The starting design was a nanobody (VHH) of 122 residues, modelled against an Acetobacteraceae protein with an FMN-binding domain of the pyridoxamine 5'-phosphate oxidase Alr4036 family.

Target sequence, possibly one domain of the protein: MQTSALEFIEAGLVALERSVRDHDGELRNIQLATLSPDLHPGLRTLVLRSFERSPPCAEMHSDTRADKVRDIAQAGQVTLLAWSGAEHLQLRLEGTARLHCDDEIARRRWDTLSPNARNTYGHVAIPGTPIADPDEQAHLPPDEQFRQFTVILVSLATIDVLRLGPGGQQTRASGRFTASGITAAWISP

Starting nanobody: QVQLQESGGGSVQPGGSLTLSCAASGYTYSLTAMGWFRQAPGKENEGVAAILLFNNRATYADSVKGRFTISRDNAKDTVYLRMNSLKPEDTAIYYCASGRIYSTRPEYYEYWGQGTQVTVSS

Co-folded model of the target and the binder:
Amino acid sequence: MQTSALEFIEAGLVALERSVRDHDGELRNIQLATLSPDLHPGLRTLVLRSFERSPPCAEMHSDTRADKVRDIAQAGQVTLLAWSGAEHLQLRLEGTARLHCDDEIARRRWDTLSPNARNTYGHVAIPGTPIADPDEQAHLPPDEQFRQFTVILVSLATIDVLRLGPGGQQTRASGRFTASGITAAWISP
Amino acid sequence: QVQLQESGGGSVQPGGSLTLSCAASGYTYSLTAMGWFRQAPGKENEGVAAILLFNNRATYADSVKGRFTISRDNAKDTVYLRMNSLKPEDTAIYYCASGRIYSTRPEYYEYWGQGTQVTVSS
């Protein structure tokens, strides 16, 4: 039985969902690409905190002061890339990012974080700026730490799945998320 | 260098309204927040309102909630403080500030304007 393009895309989505659910997979370590206001590409690894299909949405967290937040505020189009060496699988997702800070959505996510997780958003020093000593970082008061916490929600439009097989074989499909599901097609690798 | 210039101060009767403006120049798009602060005679500088620049989310001191509104005109790099229902205790020099931490605490702001006087005479 031949696998359809839709079944191939679905297998990629299942792998992503499993990686997020089980907290142990290469695919939950997402590379997020953004565009700076001066059109310079930005790229960094983030943890994919949740992934939903209906509506298709990916959630990540960031310090409010990070470059990625500035980038998204100016231009919301983003690309997510994940790779699994164990599964020989690449996922590329495209969509539009929205930011939530100091609002109900951010509060709900913040309230579920451990104190240690919250402290990653509480440094006085701004992400990416010089510091004197990596072991002696000052923290903001707890009530100010929440304001430095931003939830990134990406409304996903497309997914591209590439798998590497034996002998260098490459199988690739693209999918578009629609109101009724996914339309999928085989594409050239 | 970031430069901040306040305007719109003046005298008003209790219950009146004023709108302050703060024009920003320099590296304004790299900043996280702008805020309004005030200092009355004999008192410490206190936060009034702050605005998060990427989405215009605002926070306020309890003493001004419901009466004051901070807002922003992205096209003009200008932040406003609309003050309604003014009271004599609102009399102060009002300062615009900008910084990289979204807060109403003045110690987190790096750049400051020269101030504009607001007087609410009873």

Numbering runs sequentially along each chain, not by an antibody scheme. In CDR2, L52 rested on target T64 and C101, F54 lay in a hydrophobic patch, and R57 reached target D102 and D103. In CDR3, R100 touched target I126, Y102 met target D102 and R147, and S103, R105 and Y108 gathered around target E144.

All structures and outcomes were computed, and none was measured experimentally. Each round made swaps in the nanobody and was compared with the reference, the best design up to that point.

## Round 1: Y102P + S103Y

Nanobody Y102 donated a hydrogen bond to target D102 and lay against R147, while S103 bonded to target E144. The modelled interaction became far weaker, and no reliable pose emerged. Proline lacks tyrosine's hydroxyl and restricts the backbone, and tyrosine is much bulkier than serine, so either swap could have disturbed CDR3.

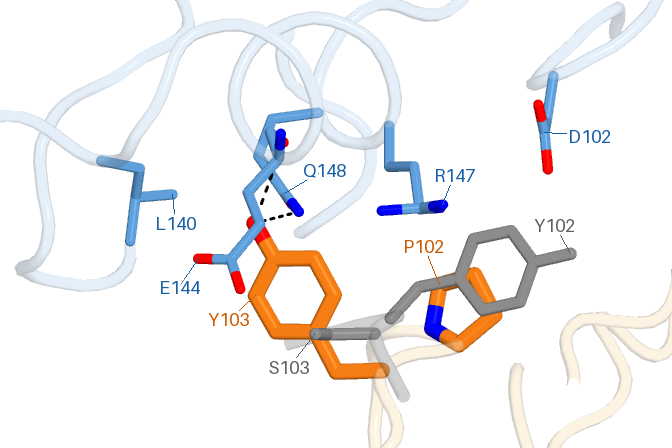
Y102P + S103Y near target D102, E144 and R147, with old side chains gray, new ones orange and target residues blue. Only one of the repeated predictions is pictured each time, with dashes for its possible hydrogen bonds; a bond that most other predictions lack is treated as absent in the text.

## Round 2: Y29R + F54V + R100W + Y102D

Y29 in CDR1 grazed target R70, and F54 sat among target V69, A73, L99 and C101. R100 leaned on target I126, and Y102 on target D102 and R147. The variant came out far behind in the prediction and could not be placed with confidence. Like charges may have contributed, since the swaps could bring arginine near target R70 and aspartate near target D102.

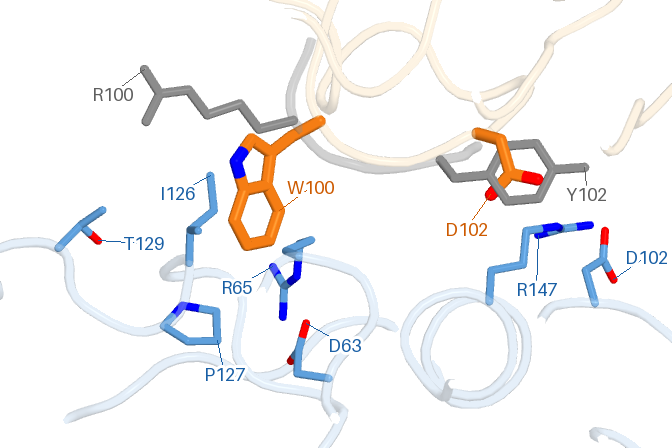
R100W and Y102D, overlaid on the reference pose, with target R65, D102, I126 and R147.

## Round 3: I101L + Y102F + R105N + Y108D

I101 brushed target R65, V124 and Q148, next to the Y102 bond to target D102. R105 formed salt bridges with target D143 and E144, and Y108 covered target L140 and E144. This design was expected to be a much weaker binder, and its position was uncertain. Trading a positive charge for a negative one beside acidic residues plausibly hurt, as might losing the Y102 hydroxyl.

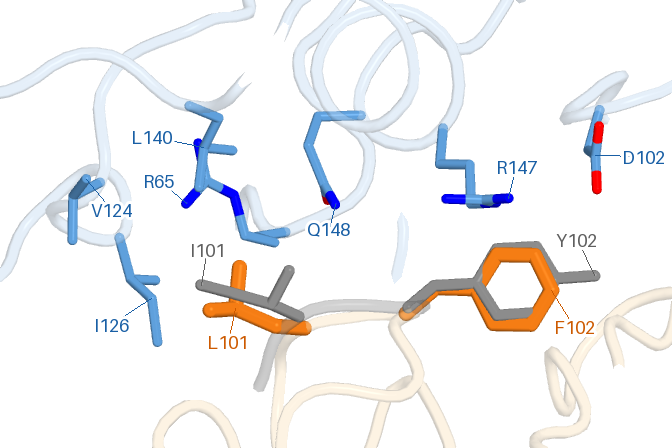
Y102F and I101L with target R65, D102, V124 and R147.

## Round 4: F54M + S103Y

The F54 ring occupied the patch around target V69 and L99, and S103 hydrogen-bonded to target E144. The pair scored far below the reference, without a dependable model of the complex. Flexible methionine may have filled the patch less well, or tyrosine may have crowded the serine's place.

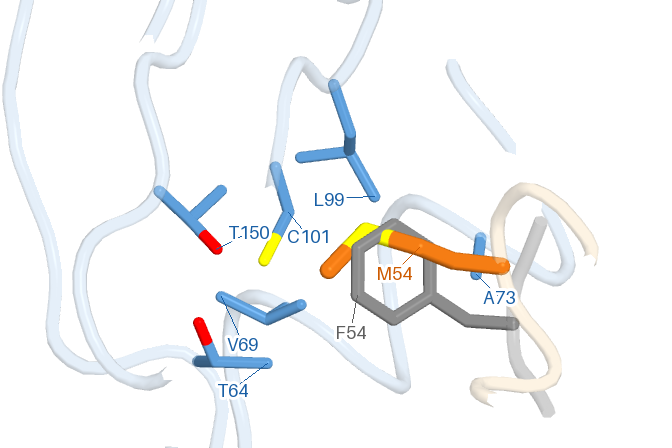
F54M with target V69, A73, L99 and C101.

## Round 5: Y29F + R57D + Y102F + S103G

Y29 lightly touched target R70, R57 bonded to the backbone of target D102, and the Y102 and S103 hydroxyls bonded to target D102 and E144, respectively. Predicted binding was much weaker, and the pose was unresolved. The swaps removed these hydrogen-bond donors and put a negative charge near target D102 and D103, a likely source of repulsion.

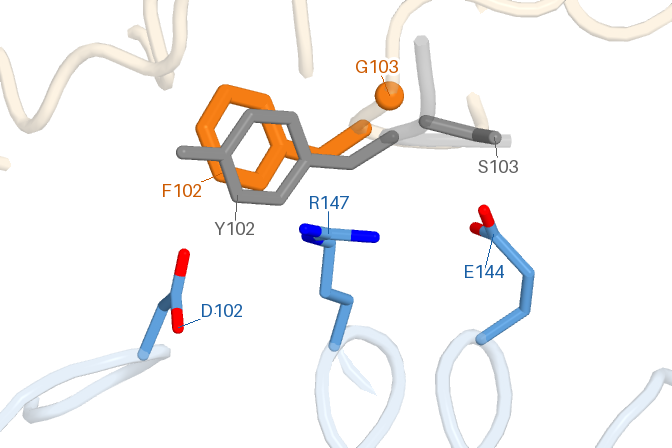
Y102F and S103G with target D102, E144 and R147.

## Round 6: T32V + F54Y

T32 in CDR1 skimmed target T64 and R65, while F54 filled the hydrophobic patch. The variant scored about level with the reference and was not kept. V32 packed against target R65. Y54 retained target V69, A73 and L99, exchanged C101 for T64, and hydrogen-bonded to T150. The patch apparently had room for a hydroxyl, although the extra bond brought no net gain.

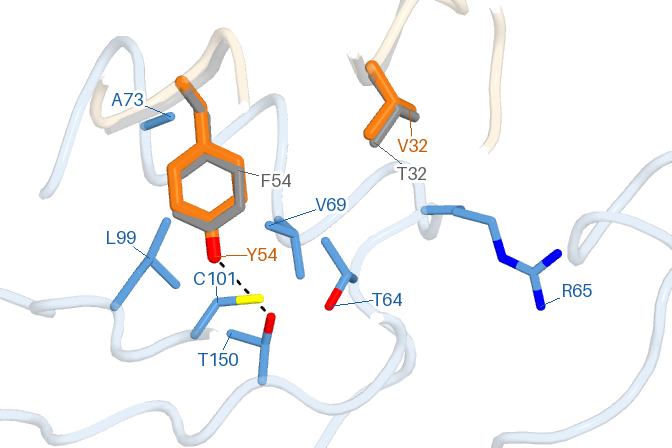
F54Y and T32V with target R65, V69, L99 and T150.

## Round 7: F54S + R57S + T59V + R105Y

In CDR2, F54 covered the hydrophobic patch, R57 lay along target D102 and D103, and T59 grazed target D102 and R147. In CDR3, R105 paired with target D143 and E144. The modelled interaction weakened, and no convincing pose was found. Serine offers little nonpolar surface, and losing both arginines probably reduced attraction to the target's acidic groups.

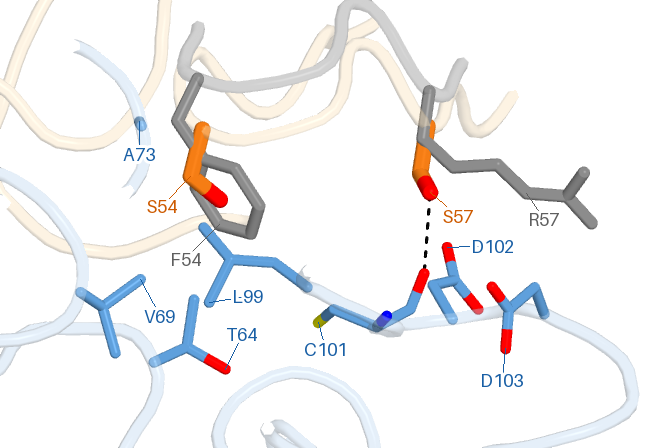
F54S and R57S with target V69, L99, D102 and D103.

## Round 8: F54M + Y108V

F54 contacted target V69, A73, L99 and C101, and Y108 rested on target L140 and E144. The design fell behind in the prediction, with its placement in doubt. Both replacements were hydrophobic, suggesting that ring shape or reach mattered at one or both sites.

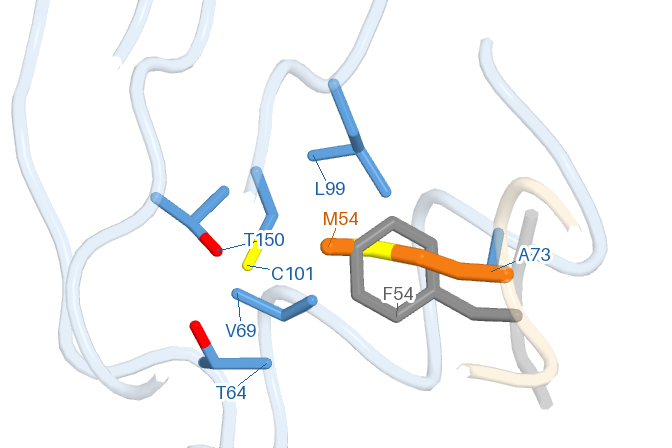
F54M beside target V69, A73, L99 and C101.

## Round 9: F54L + N55F + Y102R + Y108R

F54 sat in the patch, and neighboring N55 just reached target C101. Y102 lay against target D102 and R147, and Y108 against target L140 and E144. A much weaker binder was predicted, with no trustworthy pose. Arginine might have paired with the nearby acids, but at nanobody position 102 it also risked repelling target R147.

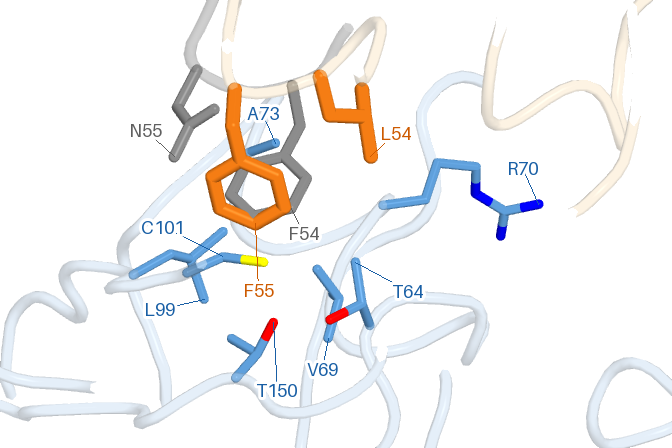
F54L and N55F with target V69, A73, L99 and C101.

## Round 10: R105K + Y108D

R105 packed against target P141 and made salt bridges to D143 and E144, while Y108 shielded target L140. The variant scored below the reference and had no well-defined pose. Lysine preserved the charge, so the likelier culprit was aspartate replacing a ring near target E144, though the swaps were not separated.

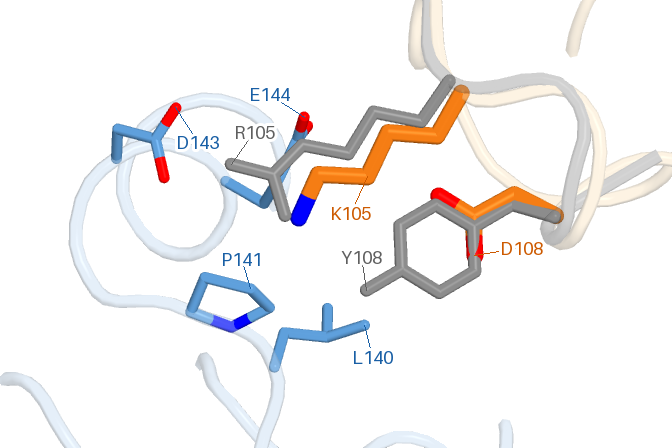
R105K + Y108D, overlaid on the reference pose, with target L140, P141, D143 and E144.

## Round 11: F54Y + Y102F

F54 lay in the hydrophobic patch, and the Y102 hydroxyl bonded to target D102. The modelled interaction weakened sharply, leaving the pose uncertain. Because F54Y had been tolerated alongside T32V, suspicion fell on Y102F, which kept the ring but removed its hydrogen-bond donor.

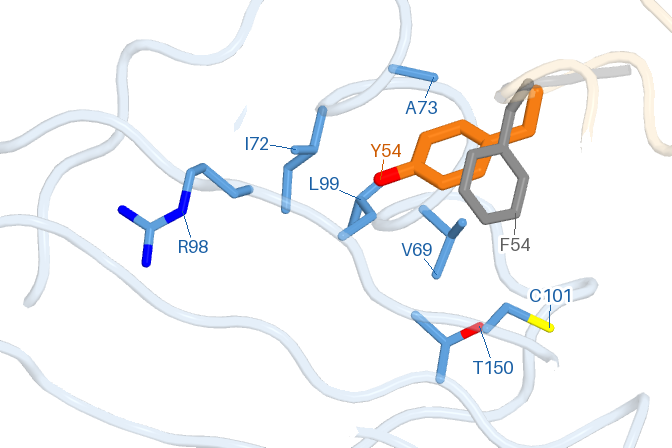
F54Y, overlaid on the reference pose, with target V69, A73, L99 and T150.

## Round 12: F54W + Y102F

F54 nestled between target V69 and L99, and Y102 spanned target D102 and R147. The pair came out far behind in the prediction and yielded no reliable complex. Tryptophan may have been too large, but the missing Y102 hydroxyl was again a plausible cause.

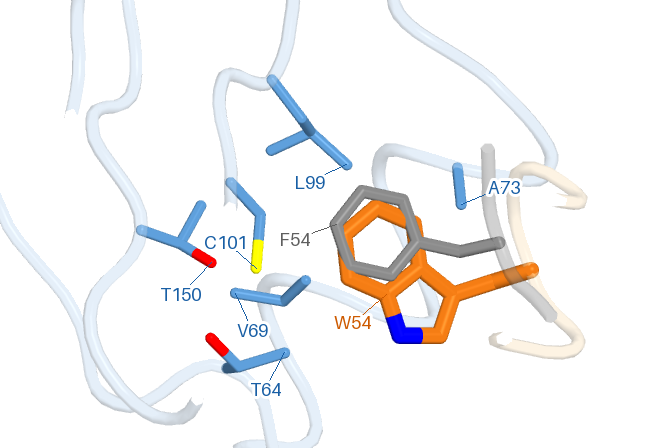
F54W with target V69, A73, L99 and C101.

## Round 13: Y102K + Y108M

These tyrosines met target D102 and R147, and target L140 and E144, respectively. The variant was expected to bind far more weakly, and its orientation was unsettled. Lysine can donate hydrogen bonds to aspartate, but neither new side chain offered a flat ring, which may have been needed for packing.

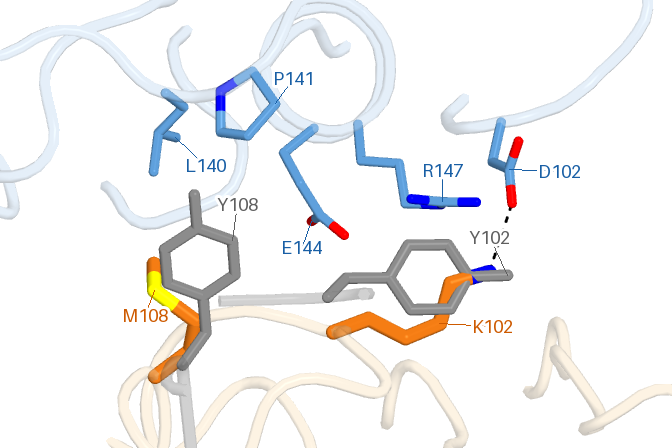
Y102K + Y108M with target D102, L140, E144 and R147.

## Round 14: R57M + Y108V

R57 bonded to the backbone of target D102 and touched D103, while Y108 lay over target L140 and E144. The design scored below the reference and lacked a credible pose. Methionine could not reproduce arginine's charge or hydrogen bond, and valine may have been too short to replace tyrosine.

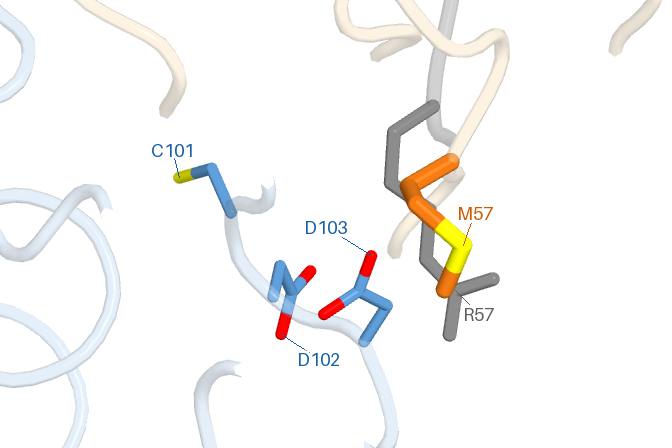
R57M with target C101, D102 and D103.

## Round 15: N55V + A58G

In CDR2, N55 made slight contact with target C101, and A58 with target D102. The modelled interaction grew stronger, and this variant became the reference. V55 packed against target L99, which F54 no longer did, while G58 still only grazed target D102. The backbone of nanobody Y102 gained a hydrogen bond to target Q148. Valine's nonpolar contact and a small adjustment of the loops may both have helped.

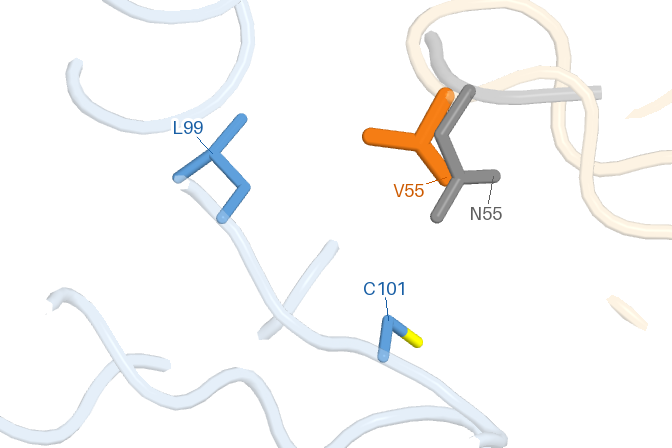
N55V with target L99 and C101.

## Round 16: F54I + G58A + R100K + T104G

In the new reference, F54 only skimmed target T64 and A73, and G58 brushed target D102. R100 rested on target I126, and T104 had no persistent partner. The prediction was essentially unchanged, so the reference stayed. I54 packed on target V69, A58 and K100 kept their predecessors' contacts, and G104 grazed target E144. Nanobody T59 gained a hydrogen bond to target R147. With V55 present, a ring at position 54 appeared dispensable.

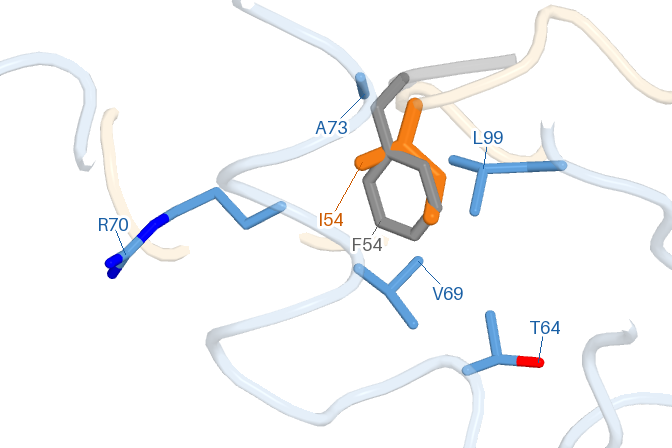
F54I with target T64, V69, A73 and L99.

## Round 17: V55N + G58A + T59N + I101P

V55 packed on target L99, G58 and T59 lightly touched target D102, and T59 also brushed target R147. I101 now rested on target L140. The variant came out ahead in the prediction and replaced the reference.

The first two swaps undid round 15, leaving T59N + I101P as the only differences from the start. N55 bonded to the backbone of target C101, and A58 still grazed target D102. N59 lay against target R147 and hydrogen-bonded to it, while P101 packed on target R65.

The pose shifted, bringing nanobody Y29 onto target Q74, T32 onto R70 and F54 back onto L99. Nanobody L52 left target T64, R100 left I126, and S103 lost its bond to E144. Asparagine's carbonyl suits an arginine partner, and proline may have stiffened CDR3, but their contributions were not isolated.

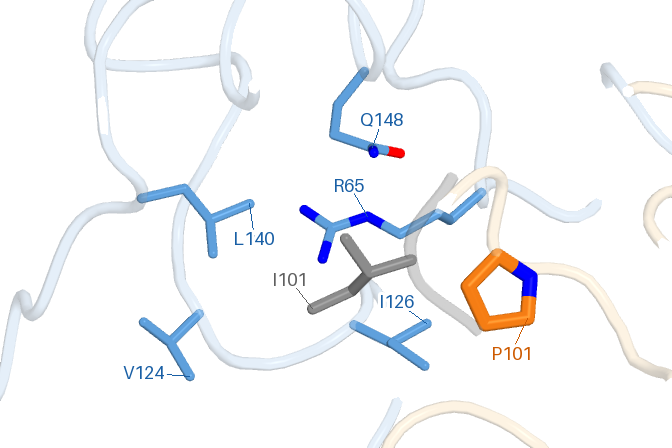
I101P with target R65, V124, I126 and L140.

## Round 18: Y29T + T104L

Y29 packed against target Q74 and hydrogen-bonded to it through the backbone, whereas T104 had no lasting target contact. The design was expected to be a much stronger binder and became the reference. T29 touched target P37 and Q74 without that bond, and L104 still had no steady partner. A smaller residue may have let CDR1 settle closer, or leucine may have shaped CDR3, but the contacts did not explain so large a gain.

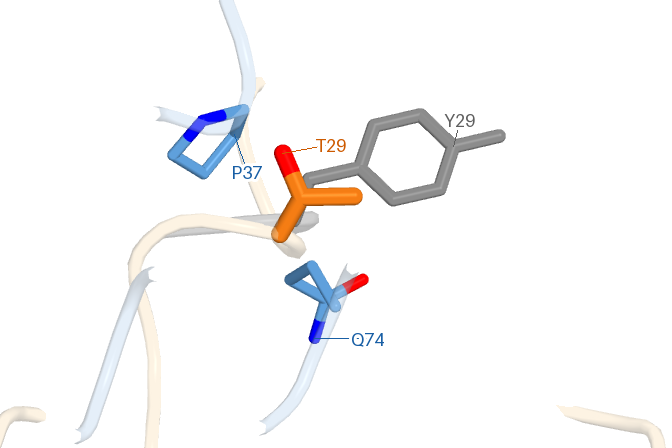
Y29T with target P37 and Q74.

## Best design and target preferences

The round 18 design, carrying Y29T + T59N + I101P + T104L, was the best overall. It scored far above the start and had a confidently predicted interface.

Final nanobody: QVQLQESGGGSVQPGGSLTLSCAASGYTTSLTAMGWFRQAPGKENEGVAAILLFNNRANYADSVKGRFTISRDNAKDTVYLRMNSLKPEDTAIYYCASGRPYSLRPEYYEYWGQGTQVTVSS

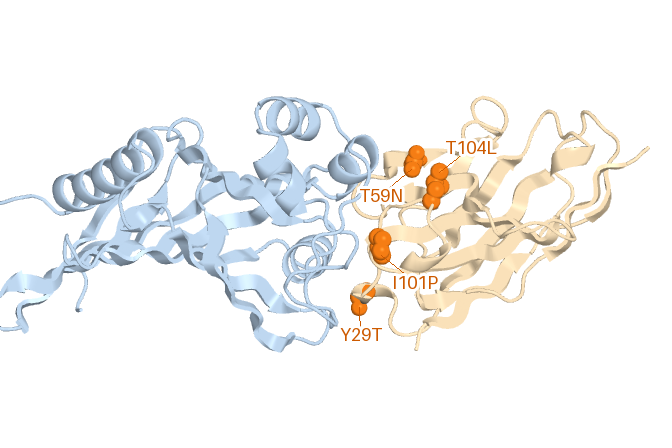
The whole final complex, with the target pale blue, the nanobody pale orange and side chains differing from the start as orange spheres.

The predictions most consistently favored tyrosine at nanobody position 102, bonding to target D102, packing on R147 and reaching Q148 through its backbone. Every variant that replaced it fell far behind, although each carried other swaps.

In CDR2, they favored a large hydrophobic side chain at 54 for the patch of target V69, A73, L99 and C101, with tyrosine and isoleucine tolerated in particular combinations. L52 also packed on target C101, while polar N55, R57 and N59 bonded to target C101, D102 and R147, respectively.

In CDR3, the favored design paired R105 with target E144 and R100 with target D67, despite the nearby positive charge of R70. P101 packed on target R65 and I126, and Y108 packed on target V124 and bonded to its backbone. In CDR1, Y27, a small T29 and T32 covered target P37, Q74 and R70. L104 accompanied the largest gain without a clear role.

The predictions disfavored combinations that removed the Y102 hydroxyl or the Y108 ring, replaced R57 or R105, put tyrosine at nanobody position 103, or brought aspartate near the target's acidic residues.